A nanobody against 6-carboxy-5,6,7,8-tetrahydropterin synthase

The target is 6-carboxy-5,6,7,8-tetrahydropterin synthase from Actinomycetes, and the sequence used here may be one domain of the enzyme. The binder is a nanobody of 114 residues.

Target sequence: MTTTTEQAPDGTFTISKRFTFDAAHQLTSLGPDHMCARLHGHGYRVEAVLSCAEDELVPPGFVVDFKDLEPLARYIKDTLDHRNLNEVLGFEPTSELLARHLAHWFLTHFTPAVADRLIQIRVSETEKTWATYTLNRRTA

Starting nanobody: QVQLVETGGGLVQPGGSLRLSCTASGFTVSNFAMTWYRQAPGKQRELVAVIGPRNGKTNYTDSVRGRFTISRDNTKNMVYLQMNSLKPEDTAVYYCNVDILPSWGQGTQVTVSS

Here is the predicted structure of the unmutated complex.
């Protein structure tokens, strides 16, 4: 005798954690007269956004423990904070490209239990604007 | 000029294997995360695999884990995707990318059909 125990998950849980740092950059491809073509500093905000289905929470009821995100905080502090991002990263660090870089870094520096739940990295250089890189890896 | 050229696609039977190559110029592949993405008709481009800079650590989307392997040959400045146990749902155009390249190349077509 089987009973109907299957029920599709009704929703998903999404969590985010914000990280901040200060760094300098320039966008040399914009020509020498553009404001961003000169080296200057910003306060950066980074958000890692993680998600899981309703039935995939880990005990005691987490998407991940926020403490498990410490490797990203350490990378930002040790590698990006108070640095020239052009030199450290080797590319022109628009907020969009920095977001993608951090997503790929996340995927290669966390265990699958954490990395596989990352859905977005968001980066802001101002209080009002954000760039988001969304990982598309859903099966059809 | 930073450039990536994907090769190695083709037609293969289910259960078969292919090795895709990504030839890089204008930068050193070991200094950056290198990725493979794929796009099937009517679908969004999706991540397949990534290999980290210097540390060589890898990550894969779940549908290919255990079947596909991303690797790097620093002496040839190339990145590879070894695809084993291919399935019809792996049919797509495959793209190699690097953090410093904001756009996609032409890709290489992989078709898995009986």
């Amino acid at each position: 005798m089987t009973t109907t125990t299957e029920q599709a998950p009704d929703g998903t849980f999404t969590i985010s954690k914000r990280f901040t740092f200060d760094a300098a950059h320039q966008l040399t491809s914009l020509g020498p007269d553009h404001m961003c073509a000169r080296l200057h500093g910003h306060g950066y905000r980074v958000e890692a956004v993680l998600s899981c289905a309703e039935d995939e929470l880990v005990p005691p009821g987490f998407v991940v423990d926020f403490k498990d995100l410490e490797p990203l905080a350490r990378y930002i502090k040790d590698t990006l904070d108070h640095r020239n991002l052009n030199e450290v990263l080797g590319f022109e660090p628009t907020s969009e490209l920095l977001a993608r870089h951090l997503a790929h870094w996340f995927l290669t520096h966390f265990t699958p239990a954490v990395a596989d739940r990352l859905i977005q990295i968001r980066v802001s250089e101002t209080e009002k604007t954000w760039a988001t890189y969304t990982l598309n890896r859903r099966t059809a | 000029q930073v450039q990536l050229v994907e090769t190695g696609g083709g037609l293969v039977q289910p259960g078969g294997s292919l090795r895709l190559s990504c030839t890089a110029s204008g930068f050193t592949v070991s200094n950056f995360a290198m990725t493979w993405y794929r796009q099937a008709p009517g679908k969004q481009r999706e991540l397949v695999a990534v290999i980290g800079p210097r540390n060589g650590k890898t990550n894969y989307t779940d549908s290919v884990r255990g079947r596909f392997t991303i690797s790097r040959d620093n002496t040839k400045n190339m990145v590879y995707l070894q695809m084993n146990s291919l399935k019809p749902e792996d049919t797509a155009v495959y793209y190699c990318n690097v953090d410093i390249l904001p756009s996609w190349g032409q890709g290489t077509q992989v078709t898995v059909s009986s």

Residues are numbered sequentially along each chain, not by an antibody convention. All structures and changes in binding described here are computational predictions, and none has been observed in an experiment.

The site centres on a target helix that presents R100, H101, H104, L107 and T108. Around it lie a loop bearing L89, G90 and F91, the acidic D116, the strand residue Y133 and the tail of the chain. In the starting design, the binder's CDR3 meets target F91, R100, H101 and H104, while its CDR2 lies against L107 and T108. The binder's framework also takes part: Y37 hydrogen-bonds to target H104 and Y133, L47 pairs backbone to backbone with target N136, and R65 forms a salt bridge with target D116. Each candidate is one mutation away from the parent sequence, meaning the best design so far, and is compared with it.

Once N59G is in the sequence, predicted affinity is far lower. In the parent, this CDR2 asparagine rests against target L107 and hydrogen-bonds to its backbone. Glycine has no side chain for either job, and it also makes the binder's backbone more flexible. Any of these changes could account for the loss, but the candidate cannot be placed reliably on the target, so they cannot be told apart. N59 stays.

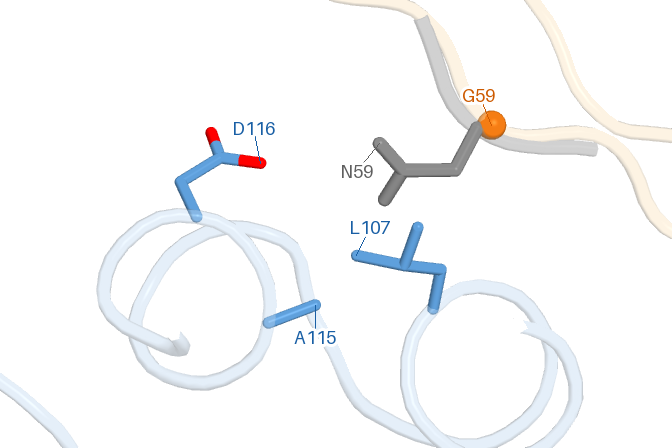
N59G is laid onto the parent's pose near target L107, A115 and D116, with the old side chain in gray, the new residue in orange and target residues in blue. Each close-up shows one of several predicted models, with close polar atoms joined by dashes; the text counts only contacts that most of the models share.

Swap in I100Y and the nanobody ends up a far weaker binder in the prediction. The parent's I100, in CDR3, makes a nonpolar contact with target F91. Tyrosine brings both an aromatic ring and a polar hydroxyl, and a hydroxyl is costly to bury without a hydrogen-bond partner. That is one possible cause, though no dependable pose emerges to confirm it. The mutation is dropped.

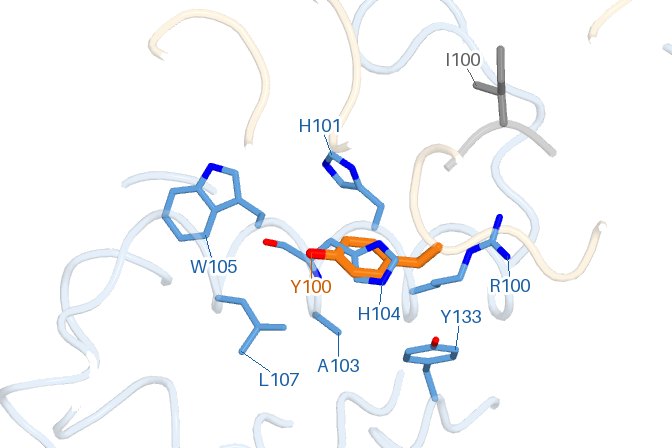
I100Y is laid onto the parent's pose, with target R100, H101, H104, W105 and Y133 among the residues drawn.

It seems from the calculation that the F32V candidate binds less strongly than the parent sequence. F32, in CDR1, only grazes target L89 and G90. Valine is shorter and branches close to the backbone, so it may fall short of that loop or support CDR1 less well. Its position on the target is uncertain, and phenylalanine is retained.

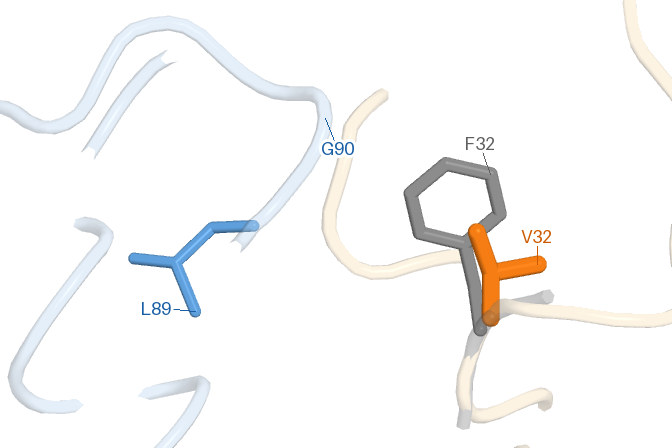
F32V is shown beside target L89 and G90.

Against this target, the N59Q candidate is computed to be a worse binder than the parent sequence. Glutamine keeps the amide that asparagine offers to the backbone of target L107, but carries it one methylene farther out. Hydrogen bonds are sensitive to distance and angle, so the extra length may spoil the fit, although the modelled complex is too uncertain to show this. The parent is unchanged.

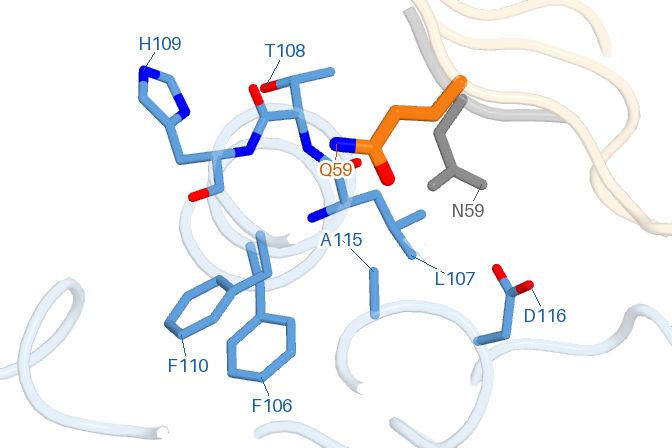
N59Q is laid onto the parent's pose near target F106 through F110, A115 and D116.

With S30R in place, the nanobody plausibly binds worse, according to the prediction. S30, in CDR1, has no lasting contact with the target, and the arginine candidate settles into no trustworthy pose. A small polar side chain has become a long, positively charged one, but the contacts do not explain the loss. Serine is kept.

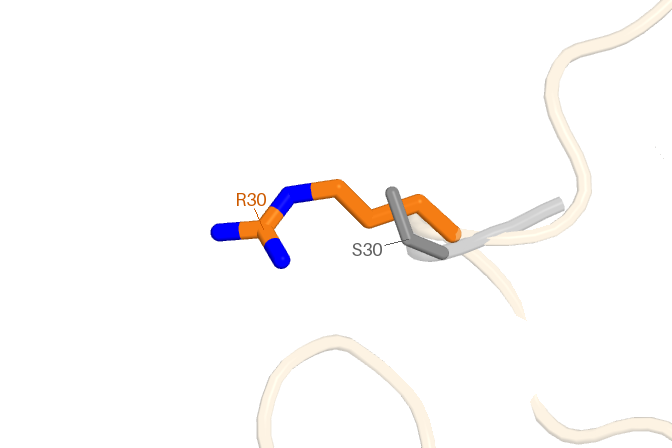
S30R is shown with no target residue close enough to be drawn.

Once D99S is introduced, affinity is expected to fall sharply. D99, in CDR3, lies against target F91 and H101, hydrogen-bonds to H101 and H104, and uses its backbone to bond with target R100. A carboxylate can engage neighbouring histidines through both its oxygens, which the single hydroxyl of a shorter serine probably cannot match. No reliable arrangement is found for the candidate, and it is set aside.

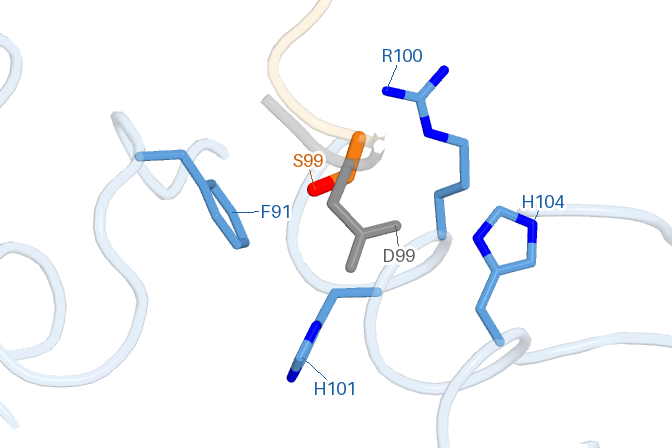
D99S is laid onto the parent's pose among target F91, R100, H101 and H104.

Swap in I100F and the modelled binding becomes far stronger. Binder F100 lies against target F91, as isoleucine did, and new contacts appear elsewhere: binder F32 meets target F91, binder V50 reaches target H104, and binder K57 rests on target T108. A reasonable reading is that the two binder rings form an aromatic cluster with F91 and help seat the nanobody along the helix. Tyrosine differs from phenylalanine only by its hydroxyl, which points to that group, more than the bulk of the ring, as the trouble with I100Y. The I100F candidate becomes the parent sequence.

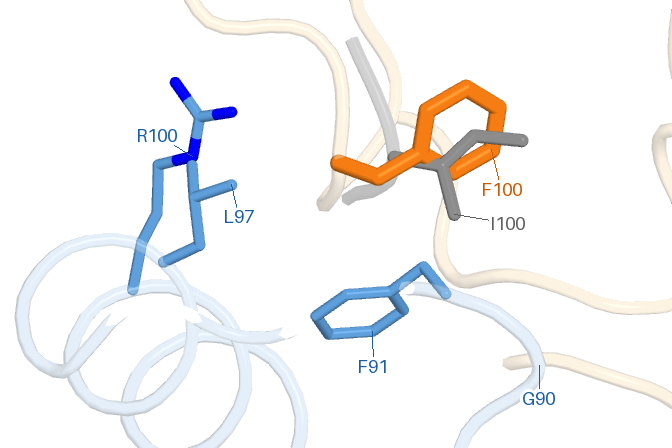
I100F is shown with target G90, F91, L97 and R100.

The N97W candidate appears in the prediction to bind far less strongly than this new parent. Binder N97, at the base of CDR3, makes only glancing contact with target R100. Tryptophan is much larger and may crowd the region where the CDR3 backbone bonds to that arginine. Without a credible pose this remains a conjecture, and the mutation is not carried forward.

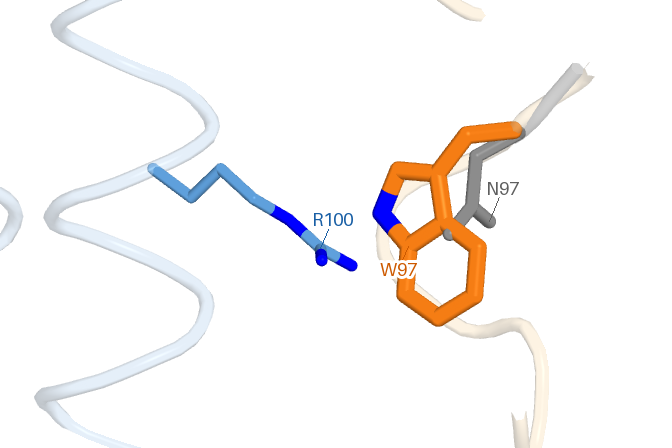
N97W is laid onto the parent's pose beside target R100.

As a partner for the target, the N97D candidate is predicted to be far worse than the parent sequence. Aspartate is nearly the same shape as asparagine, and its negative charge might seem suited to nearby target R100, yet the complex loses its well-defined arrangement. Size therefore cannot explain both results at this position. The small neutral amide may help shape CDR3, a role that its light contact with the target would not reveal. N97 remains.

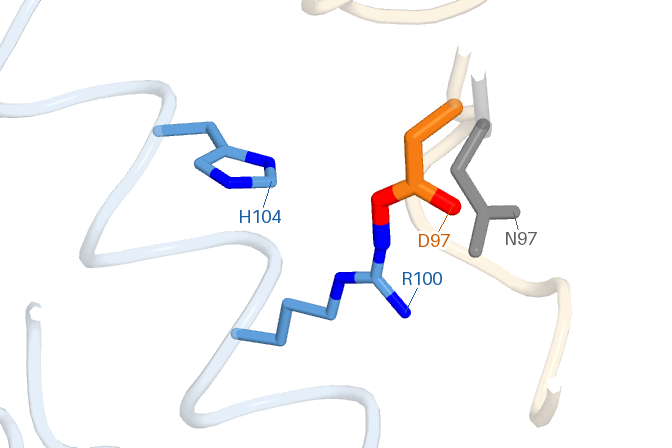
N97D is shown near target R100 and H104.

Once D99Q is in the sequence, computed affinity is far lower. In the current parent, D99 still hydrogen-bonds to target H101 and H104, and through its backbone to target R100. Glutamine can form hydrogen bonds, but it is longer and uncharged, and the candidate cannot be positioned with confidence. Taken with serine, it suggests that the histidine pair favors the charge of aspartate, its reach, or both. Aspartate is retained.

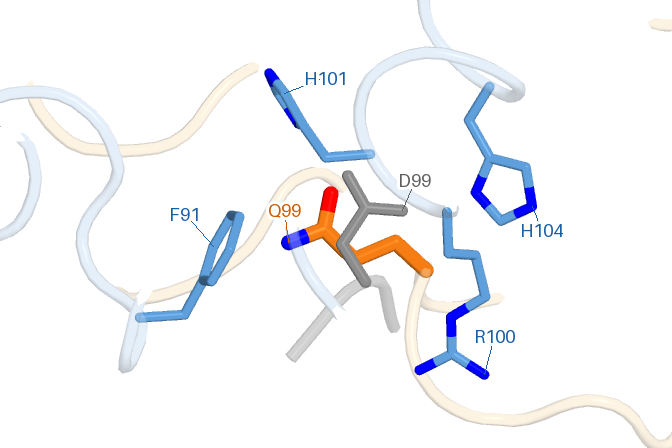
D99Q is shown among target F91, R100, H101 and H104.

Swap in F32Y and the nanobody is predicted to bind about as well as the parent sequence. The parent's F32 lies against target G90 and F91, whereas Y32 hydrogen-bonds to the backbone of G90. The exchange of a nonpolar contact for a polar one appears roughly even, perhaps because the loop offers the hydroxyl a partner here. With no clear gain, the parent keeps F32.

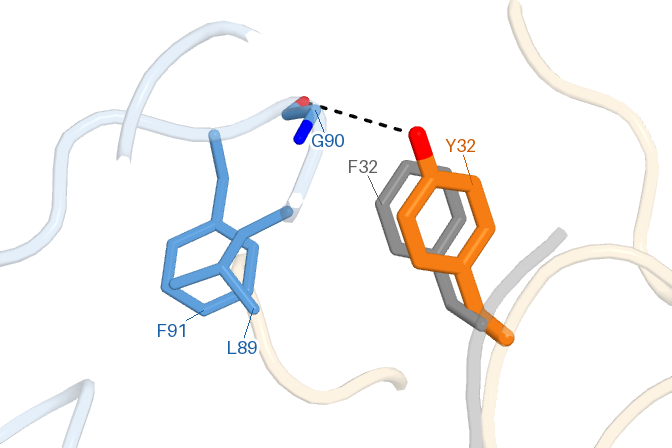
F32Y is shown beside target L89, G90 and F91.

It seems that the R54G candidate, as modelled, binds more strongly than the parent sequence. Neither arginine nor glycine at this CDR2 position holds a contact with the target. Elsewhere, binder K43 is no longer close to target R138, which removes a pairing of like charges. Glycine may ease the CDR2 turn, or a less positive binder may suit an arginine-bearing site, but direct contacts at position 54 do not explain the gain. R54G joins I100F in the parent sequence.

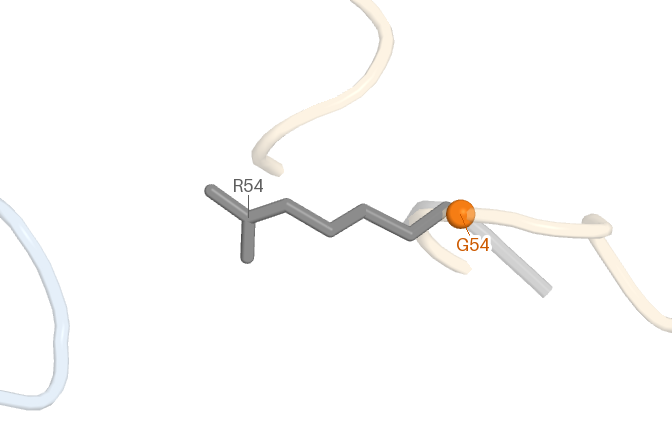
R54G is shown with no target residue near enough to be drawn.

With F32P in place, the nanobody is expected to bind the target less well. The contacts of binder F32 with target G90 and F91 disappear, and proline makes no persistent contact of its own. Its compact ring probably cannot reach the target loop, and it also constrains the CDR1 backbone. The mutation is discarded.

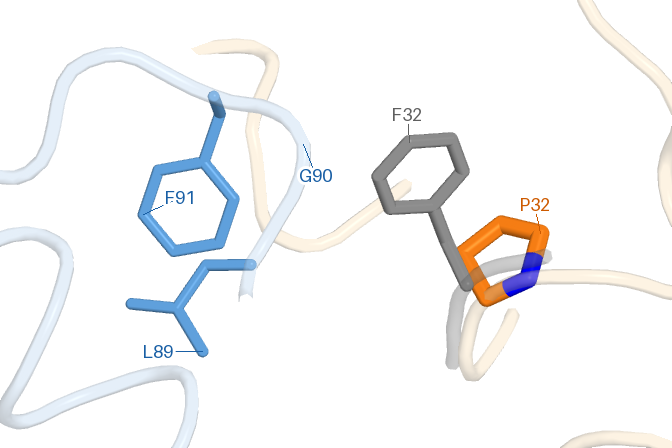
F32P is shown near target L89, G90 and F91.

Toward the target, the F32A candidate is computed to be a far worse binder than the parent sequence. Alanine removes the phenyl ring, and the contacts with target G90 and F91 go with it. Valine, proline and alanine all lose ground while tyrosine holds level, which suggests that an aromatic ring is what matters here. The contacts do not show why alanine costs more than proline. F32 stays.

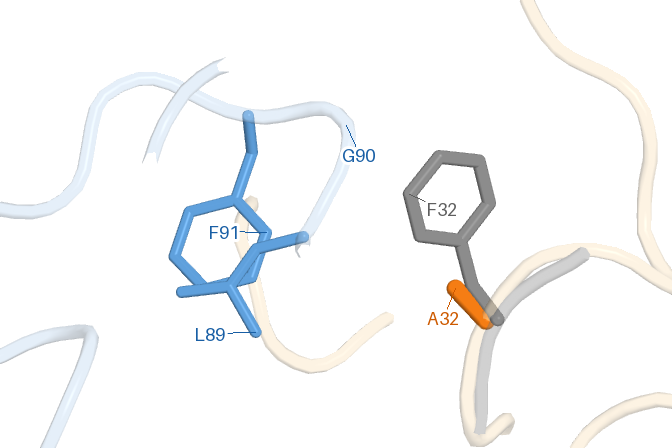
F32A is shown with target L89, G90 and F91.

With N59L in place, the prediction is for far weaker binding. Leucine still rests against target L107 but cannot make asparagine's hydrogen bond to its backbone. Farther away, binder F32 loses contact with target F91, binder V50 loses target H104, and binder K43 again approaches the like-charged target R138. Since leucine is similar in size to asparagine, the hydrogen bond probably helps set the position of the whole nanobody, which also fits the results for glycine and glutamine. The parent keeps N59.

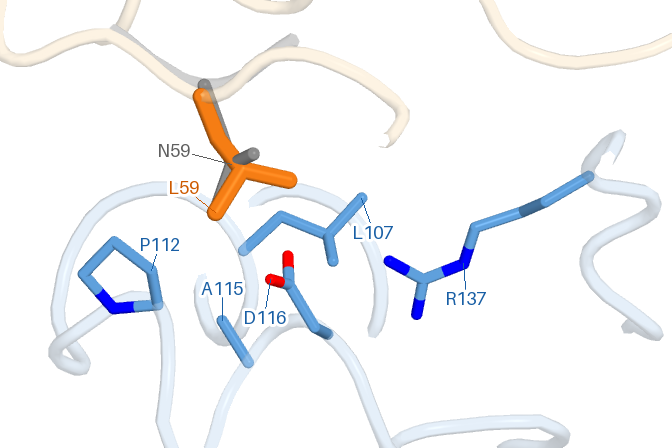
N59L is shown near target L107, P112, A115, D116 and R137.

The best design overall carries I100F and R54G. It is predicted to bind far better than the starting nanobody, and its interface is modelled with moderate confidence.

Final nanobody: QVQLVETGGGLVQPGGSLRLSCTASGFTVSNFAMTWYRQAPGKQRELVAVIGPGNGKTNYTDSVRGRFTISRDNTKNMVYLQMNSLKPEDTAVYYCNVDFLPSWGQGTQVTVSS

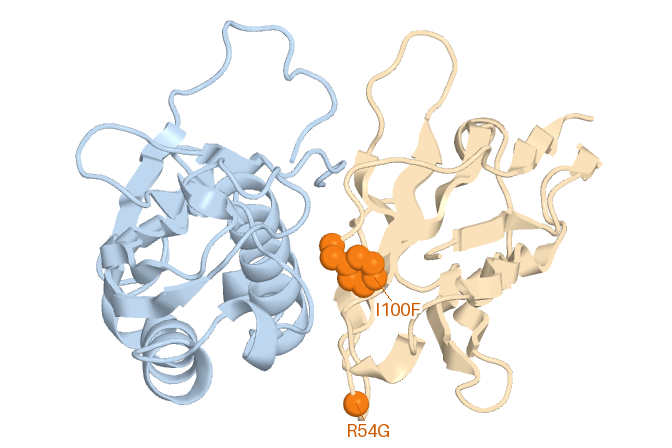
The whole final complex is shown with the target in pale blue, the binder in pale orange and the side chains that differ from the start as orange spheres.

The predictions favor a binder that brings aromatic rings to the target loop around F91 and short, well-placed polar groups to the helix. On the aromatic side, they favor phenylalanine at binder position 100 and either phenylalanine or tyrosine at 32. On the polar side, they favor aspartate at 99 for target H101 and H104, and asparagine at 59 for the backbone of target L107. Among binder positions with little or no direct contact, asparagine is preferred at 97, and glycine at 54 and serine at 30 each fare better than arginine. The framework contacts of binder Y37, L47 and R65 persist in the final design, though no mutation tests their worth.

The changes to avoid, by the same predictions, are adding a hydroxyl to the ring at 100, removing the aromatic ring at 32, and placing bulk or negative charge at 97. At 59 and 99, even chemically related replacements lower the predicted affinity, so both the length and the hydrogen-bonding group of those side chains are best preserved.